# Tuning a helical minibinder against a NERD domain-containing protein

The starting design is a 66-residue, three-helix minibinder that lays its first helix against the target, a NERD domain-containing protein from Bacteroidota.

Target sequence (possibly one domain of the protein): MTFQEKNLQFDFDKNHWTYLLKFDGARDYKNASANLQNTKGVDISGILNKNSLVLMEVKDYRGHRIKNKPKFTDGQEALWLTTAHKFKDTISVIVGAARNSTHEKETFQSYLEFLKNEGRELVFILWLEQDTPLAKKNRKVKSDRQEYVLQQKLKRSLKWLTTKVKIIDKSTNLFSKSLSVTYI

Starting design: QRSFSEEEISMLVFAYALLLILEDGSDNSRLRRALEEIAKEFGFENTEEFARFLREFFRRLARRSQ

A model of the two together, with the target as the first chain:
């Protein structure tokens, strides 16, 4: 199953992934977001290996490093903060949609069952693509440190829901056995 | 009547979603603890008191939107 987000193509192996949804395009998401203002949703959702509910936000900052630089500082536009809000809002939408769904009922009910069951995993993924640092070693070290700080802040903000909070890209793809990602 | 910021309202919506999951028979301890922590942040002594507030708050919101 293929989804496009920004300039990325996500190819999911349907033998491993079920109830795949382009979440921010779902009719039940759009209906839920009309109830209270500023309800946000992740880009992609799905169930992996009948064990993990995976919620994925996609950010592609390649070619836009300077424009997106403020998102790596503290403030209301901080990437870790806005992403954490999206993950929480997504859970709120899943609960609302599973109870009132008319279009994606089986999908949202399946997601809700994974939230109810402590033996199932809840996995938050920030798929973050950035330009490769310039060849000088200090720029790579600085970029790696910035990403580590981002991941720690995001993990702390969501630790009470799950410990499975990861920032990945094409080169660090945790799902490489069942998900192929191509630059477009 | 108290005035809540957009961020506070978003957290109340999330807390209400957690409450609904737990009332539907979930025994997920992480969700229960999360609801307890949110209740403390809003100044409630316990989750039962917070649950009553959440039900009334969203009942009033639903009526206002009709």
């Amino acid at each position: 199953m293929t989804f496009q987000e920004k300039n990325l193509q996500f190819d999911f192996d349907k033998n491993h992934w079920t109830y795949l949804l382009k979440f921010d395009g779902a009719r039940d998401y759009k209906n839920a977001s009309a109830n209270l203002q500023n309800t946000k949703g992740v880009d992609i959702s799905g169930i992996l290996n009948k064990n993990s509910l995976v919620l994925m936000e996609v950010k592609d900052y390649r070619g836009h490093r300077i424009k997106n630089k403020p998102k790596f500082t503290d403030g209301q536009e901080a990437l870790w903060l806005t992403t954490a809000h999206k993950f929480k809002d997504t859970i709120s939408v899943i609960v609302g949609a599973a109870r009132n769904s008319t279009h994606e009922k089986e999908t949202f009910q399946s997601y809700l069952e994974f939230l109810k069951n402590e033996g199932r995993e809840l996995v938050f993924i920030l798929w973050l693509e950035q330009d490769t640092p310039l060849a000088k070693k200090n720029r790579k070290v600085k970029s790696d440190r910035q990403e580590y700080v981002l991941q720690q802040k995001l993990k702390r903000s969501l630790k009470w829901l799950t410990t499975k909070v990861k920032i990945i890209d094409k080169s660090t793809n945790l799902f490489s056995k069942s998900l192929s990602v191509t630059y477009i | 009547q108290r005035s809540f910021s957009e961020e506070e309202i978003s957290m109340l919506v999330f807390a209400y979603a957690l409450l609904l999951i737990l009332e539907d028979g979930s025994d997920n301890s992480r969700l229960r603890r999360a609801l307890e922590e949110i209740a403390k942040e809003f100044g409630f002594e316990n989750t039962e008191e917070f649950a009553r507030f959440l039900r009334e708050f969203f009942r009033r919101l639903a009526r206002r939107s009709q």

All structures and binding outcomes here are computed, with nothing measured in the lab.

On binder helix 1, Phe14, Ala17, Leu20 and Ile21 form a nonpolar stripe over the target's Ile91, Val95, Leu112, Leu115 and Leu161. At the end of that helix, Asp24 forms a salt bridge with target Lys116, and the following loop hydrogen-bonds to the target's backbone. Helix 2 then rests Ala34 and Ile38 against target Trp160. Every mutation below is in the binder and is made on the best design so far.

## Helix 1 and the loop beyond it

The variant with E6N and A17Y is predicted to underperform the starting design by a wide margin. It has no reliable bound arrangement, so its new contacts are unknown. Binder Glu6 only grazes target Asn38, whereas Ala17 sits against target Ser92 and Val95. A tyrosine ring probably cannot fit where that methyl group does, though the paired mutations leave the cause open.

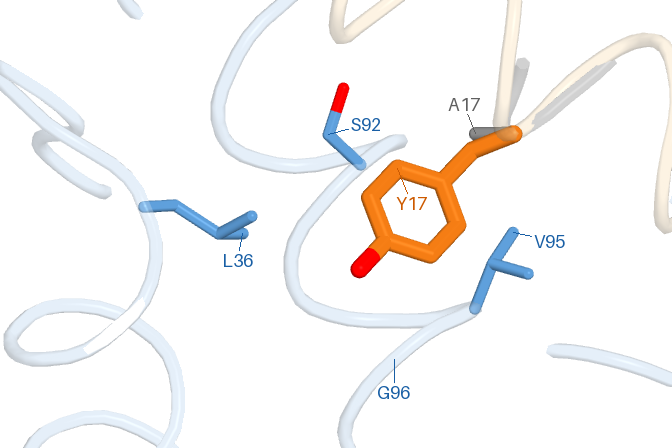
A17Y is shown with the old side chain in gray, the new one in orange, and target Leu36, Ser92, Val95 and Gly96 in blue. In every panel, a dashed line is a polar contact in that particular model; the discussion ignores those that don't recur across predictions.

For E7Y with D24N, the computed verdict is destabilizing for binding. Binder Tyr7 lies against target His85 much as the glutamate does. Neutral Asn24, however, gives up the salt bridge to target Lys116 and hardly reaches it, making the lost charge the likelier cause.

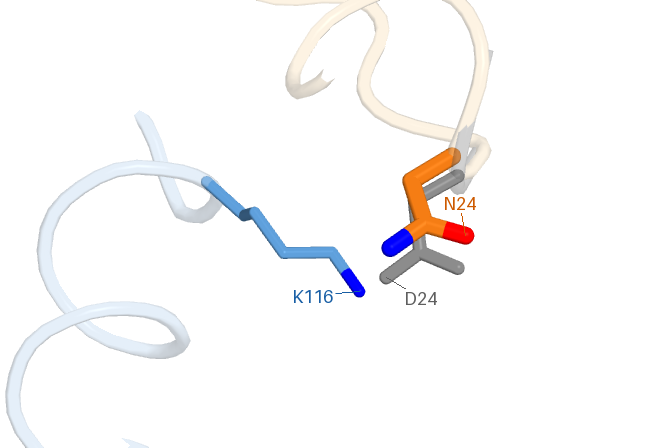
D24N is shown beside target Lys116.

With E6A, D27F and R30N in place, predicted binding falls. All three original side chains make only glancing contacts. Ala6 loses touch with target Asn38, Phe27 with target Glu118, and Asn30 with target Glu118 and Thr162. Such faint contacts do not clearly explain the drop.

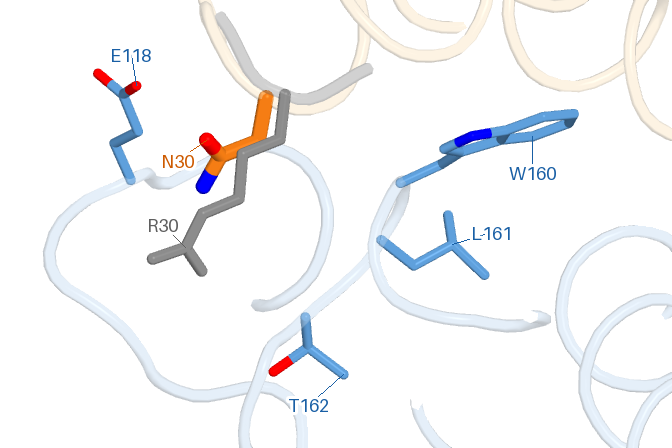
R30N is shown with target Glu118, Trp160, Leu161 and Thr162.

Modelled binding under F14L is roughly preserved. Leucine keeps the phenylalanine's contacts with target Lys88 and Ile91, trades target Leu161 for Trp160, and hydrogen-bonds through its backbone to target Ser92. Binder Val13 picks up target Leu36, while Ser10 and Met11 lose their hold on target Asp89 and Lys88. Gains and losses seem to cancel, and the mutation is not kept.

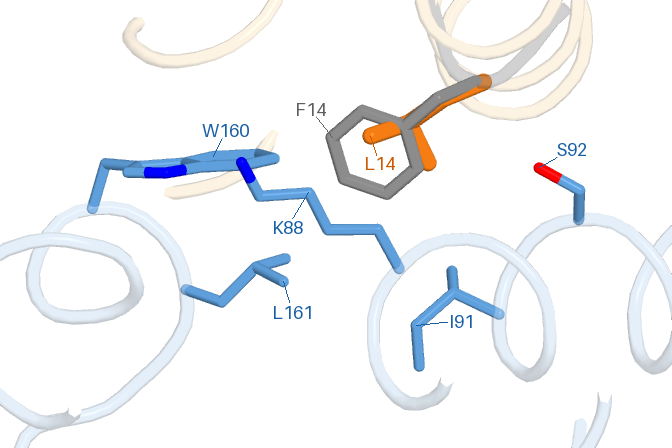
F14L is shown among target Lys88, Ile91, Ser92, Trp160 and Leu161.

Combining F14L, D24E and S26G gives a variant expected to underperform the starting design. Leu14 behaves as before, and Glu24 pairs with target Arg99 as well as Lys116, but Gly26 loses the serine's hydrogen bond to that lysine's backbone. Despite some gains elsewhere, binder Ser10, Ala17 and Leu20 lose contacts with target Asp89, Ser92 and Val95, respectively. The combination may seat helix 1 less well.

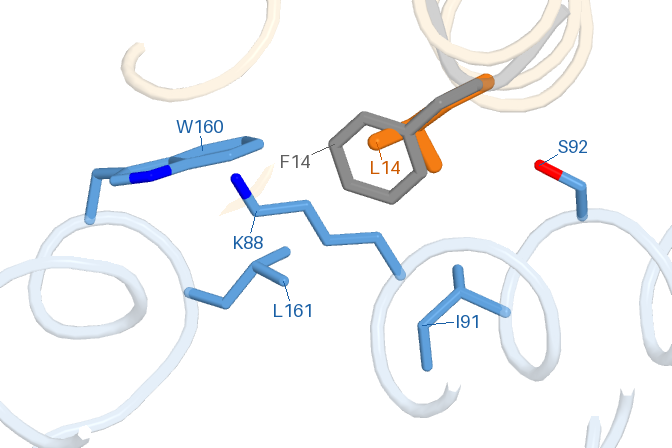
F14L is shown in this triple variant with target Lys88, Ile91, Ser92, Trp160 and Leu161.

E6M, A17L and E37L together are predicted to be strongly destabilizing for binding. No dependable complex emerges. Binder Glu6 and Glu37 only skim target Asn38 and Trp160, so suspicion again falls on enlarging Ala17 against target Ser92 and Val95. Even a nonpolar replacement needs room.

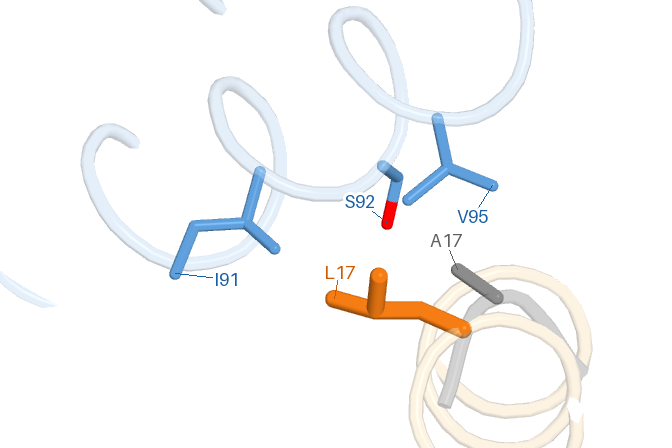
A17L is shown facing target Ile91, Ser92 and Val95.

With D24E alone, computed binding stays about level. The longer side chain retains the salt bridge to target Lys116 and adds one to target Arg99, but no longer lies as closely along the lysine. Extra surface ion pairs often bring little, because they cost hydration and flexibility. The starting design remains the best so far.

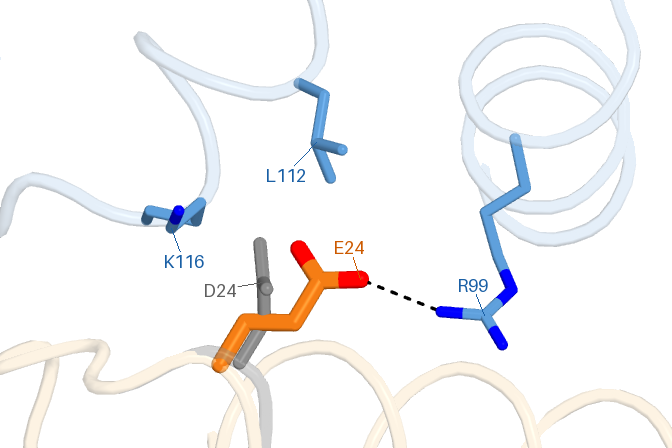
D24E is shown with target Arg99, Leu112 and Lys116.

## Around the target's Trp160 loop

Predicted binding under F14Y and R33Y is improved. Tyr14 keeps the ring against target Lys88 and Ile91 and adds a hydrogen bond to the backbone of target Leu158, which a phenylalanine side chain cannot make. Tyr33 settles against target Trp160, where the arginine has no lasting contact. Binder Arg30 and Leu31 also close onto target Leu161, and Arg30 bonds to the backbone of target Trp160. Either tyrosine could be responsible, and both are carried forward.

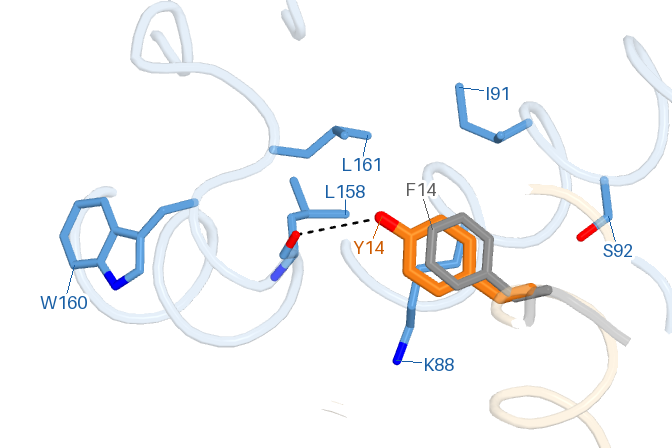
F14Y is shown with target Lys88, Ile91, Ser92, Leu158, Trp160 and Leu161.

The variant with E7H and E37W is predicted to fall far short of this new best design. His7 turns a marginal contact into packing and a hydrogen bond with target His85, while position 37 switches from target Lys159 to Trp160. However, binder Arg30 loses its new hydrogen bond, and Leu31 and Ile38 come away from target Leu161 and Lys159. The bulky indole may gain its contact by displacing helix 2.

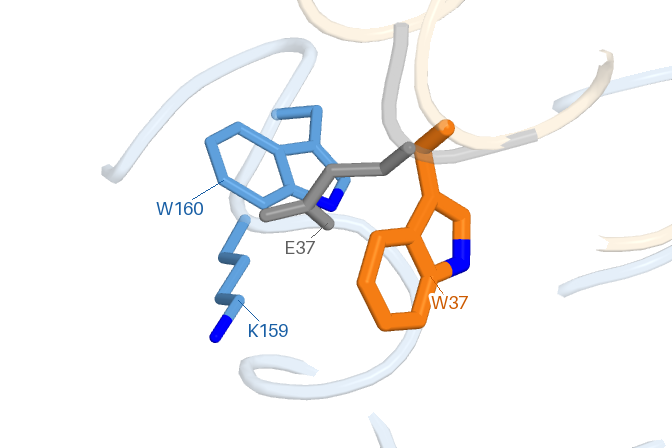
E37W is shown beside target Lys159 and Trp160.

## The periphery and the binder's connecting loop

A62R alone is computed to destabilize binding. Neither alanine nor arginine at this helix 3 position stays in contact with the target. Elsewhere, binder Glu7 gains a hydrogen bond to target His85, while Asp24 and Asp27 lose hydrogen bonds to target Lys116 and Glu118. The contacts do not reveal how so distant a mutation would do this.

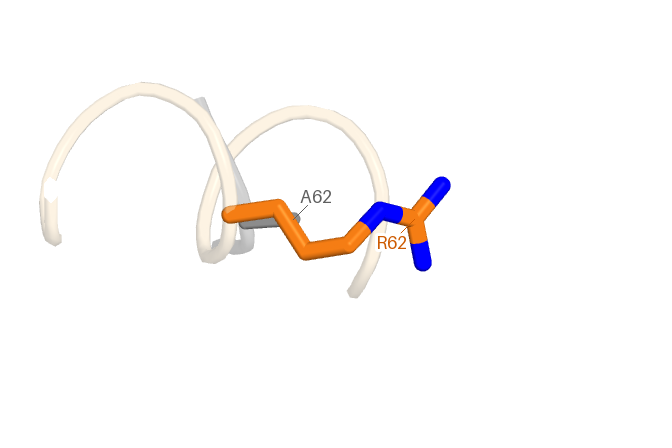
A62R is shown with no target residue close enough to draw.

With E7W, D27G and E37D in place, predicted binding falls sharply. Trp7 makes fuller contact with target Leu81 and His85, but Gly27 loses the aspartate's hydrogen bond to the backbone of target Glu118, and position 37 again moves from target Lys159 to Trp160. Binder Asp24 and Arg30 lose hydrogen bonds, and Leu31 leaves target Leu161. Since a small replacement for Glu37 accompanies helix 2 losses too, bulk may not be the whole explanation.

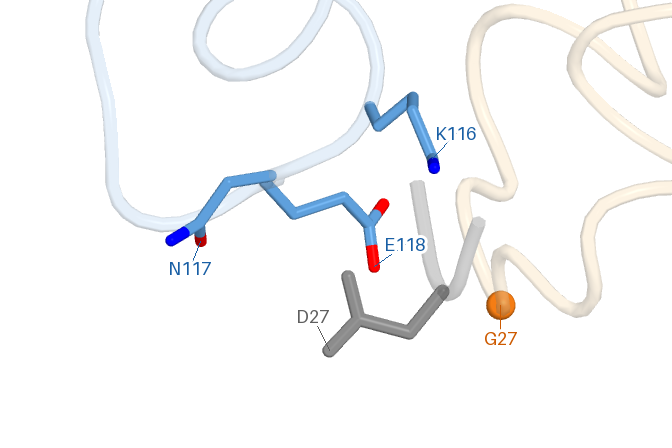
D27G is shown with target Lys116, Asn117 and Glu118.

Under S26G alone, modelled binding is improved. Glycine gives up the serine's packing and hydrogen bond at target Lys116, and binder Glu6, Leu20 and Asp24 also shed contacts. In exchange, Tyr14 nestles against target Leu158 and Leu18 against target Leu161. Glycine's backbone freedom may let the turn relax and the nonpolar face sit better. The earlier loss alongside F14L and D24E, before either tyrosine is present, suggests that this benefit depends on context. S26G is carried forward.

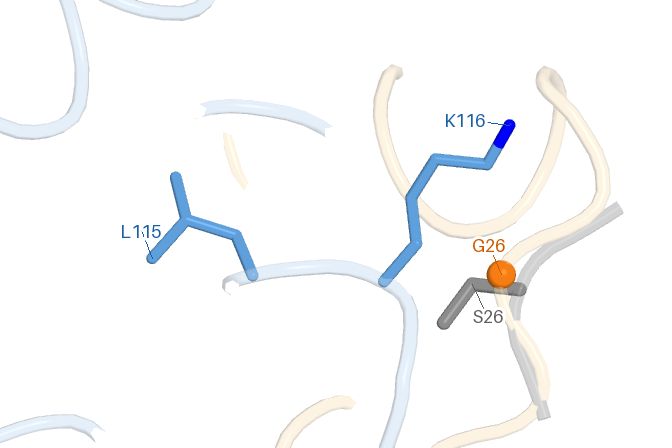
S26G is shown next to target Leu115 and Lys116.

## The patch around target Leu161

L31F with A34R is predicted to underperform the best design so far by a long way. The variant cannot be placed reliably on the target. Before mutation, binder Leu31 lies against target Leu161 and Ala34 against target Lys159. Both replacements could crowd these sites, and arginine would also bring positive charge next to a lysine.

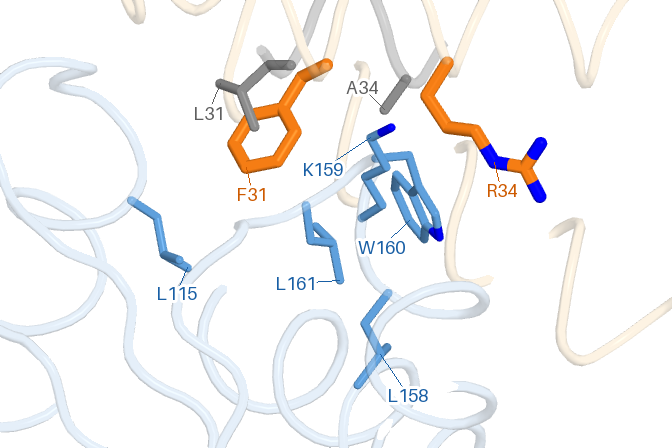
L31F and A34R are shown with target Leu115, Leu158, Lys159, Trp160 and Leu161.

For L18M with E37W, the prediction is heavily destabilized binding. Again, the bound geometry is too uncertain to read. The mutations replace binder Leu18, which meets target Leu161, and Glu37, which now just brushes target Lys159. E37W has already appeared in a large loss and is a reasonable suspect, but methionine may also fit less well than branched leucine.

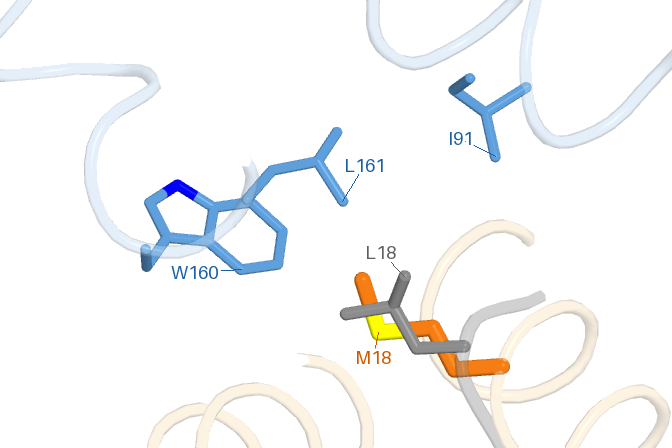
L18M is shown near target Ile91, Trp160 and Leu161.

With L18F and L20F in place, computed binding drops steeply. Locally little seems amiss: Phe18 still meets target Leu161, Phe20 keeps target Val95 and adds Arg99, and binder Ala34 gains target Trp160. Yet binder Met11 leaves target Lys88 and Lys159, and Tyr14 loses its hydrogen bond to target Leu158. The larger rings may prop helix 1 out of position.

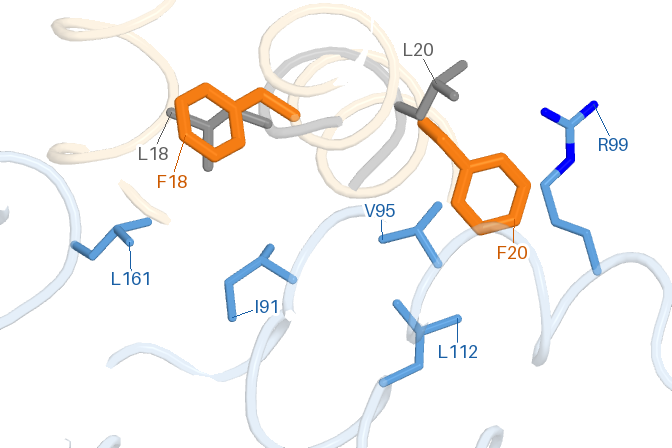
L18F and L20F are shown with target Ile91, Val95, Arg99, Leu112 and Leu161.

## Polar contacts along helix 1 and the loop

Predicted binding under S10L and N28D is severely impaired. There is no trustworthy complex to inspect. Binder Ser10 sits lightly beside target His85, Lys88 and Asp89, a polar setting for a leucine. Binder Asn28 hydrogen-bonds to the backbone of target Leu115 and lies against target Glu118. Aspartate lacks the amide's donor group and could be repelled by that glutamate, so either mutation might account for the loss.

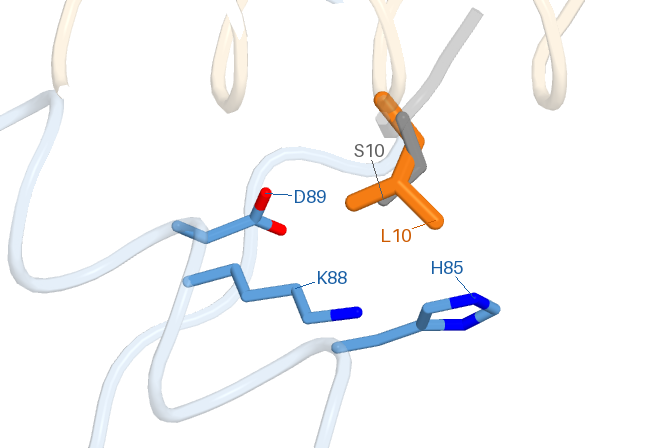
S10L is shown with target His85, Lys88 and Asp89.

The variant with V13L, D27N and A62R is predicted to outperform the best design so far. Where valine hardly reaches target Ser92, Leu13 rests against it and hydrogen-bonds to it through the binder backbone. Asn27 replaces the aspartate's faint contacts with a backbone-to-backbone hydrogen bond to target Lys116, and removes a negative charge near target Glu118. Binder Ser10 also engages target His85 and Asp89, and the Tyr14 backbone bonds to target Ser92. Arg62 still has no lasting target contact and is unfavorable when tried alone, so the other mutations are the likelier contributors. All three are kept.

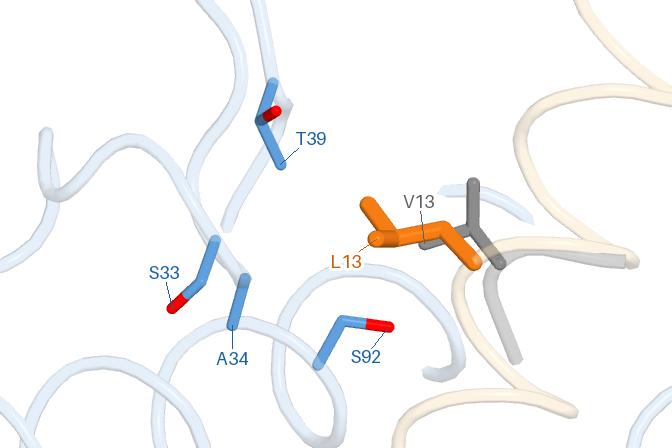
V13L is shown with target Ser33, Ala34, Thr39 and Ser92.

## The whole interface

The overall best design carries V13L, F14Y, S26G, D27N, R33Y and A62R. It is predicted to bind far better than the starting design, with a confidently modelled interface.

Final design: QRSFSEEEISMLLYAYALLLILEDGGNNSRLRYALEEIAKEFGFENTEEFARFLREFFRRLRRRSQ

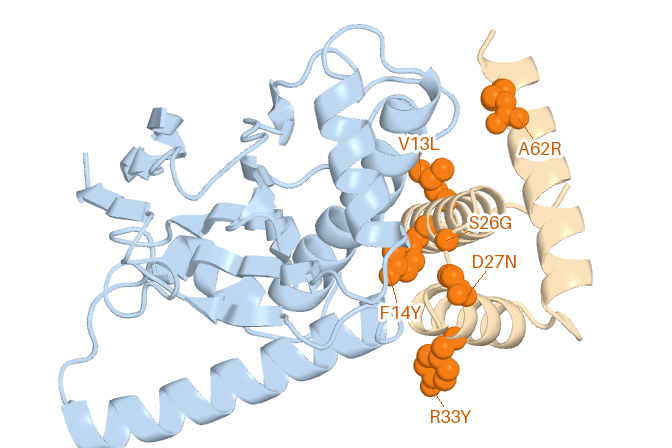
The final complex is shown with the target in pale blue, the binder in pale orange, and side chains that differ from the start as orange spheres.

The predictions favor a closely fitted nonpolar face on binder helix 1: a small Ala17 over target Ser92 and Val95, surrounded by aliphatic Leu13, Leu18, Leu20 and Ile21. Binder position 14 tolerates leucine, but the favored arrangement pairs Tyr14, bonded to the backbone of target Leu158, with Tyr33 against target Trp160.

Around that core, they favor a small polar Ser10 near target Asp89 and an acidic residue at binder position 24 for target Lys116. In the binder loop, the preferred set is Gly26 (with the tyrosines present), neutral Asn27, and Asn28 as a donor to the target backbone.

The predictions argue against enlarging binder positions 17, 18, 20, 31 and 34, replacing Glu37, or placing an acid at position 28, although each warning comes from combined mutations. Larger rings at binder position 7 appear only in losing variants, even when they add contact. On this target, a new local contact seems worth little if the helices lose their fit along the stretch from target Leu158 to Leu161.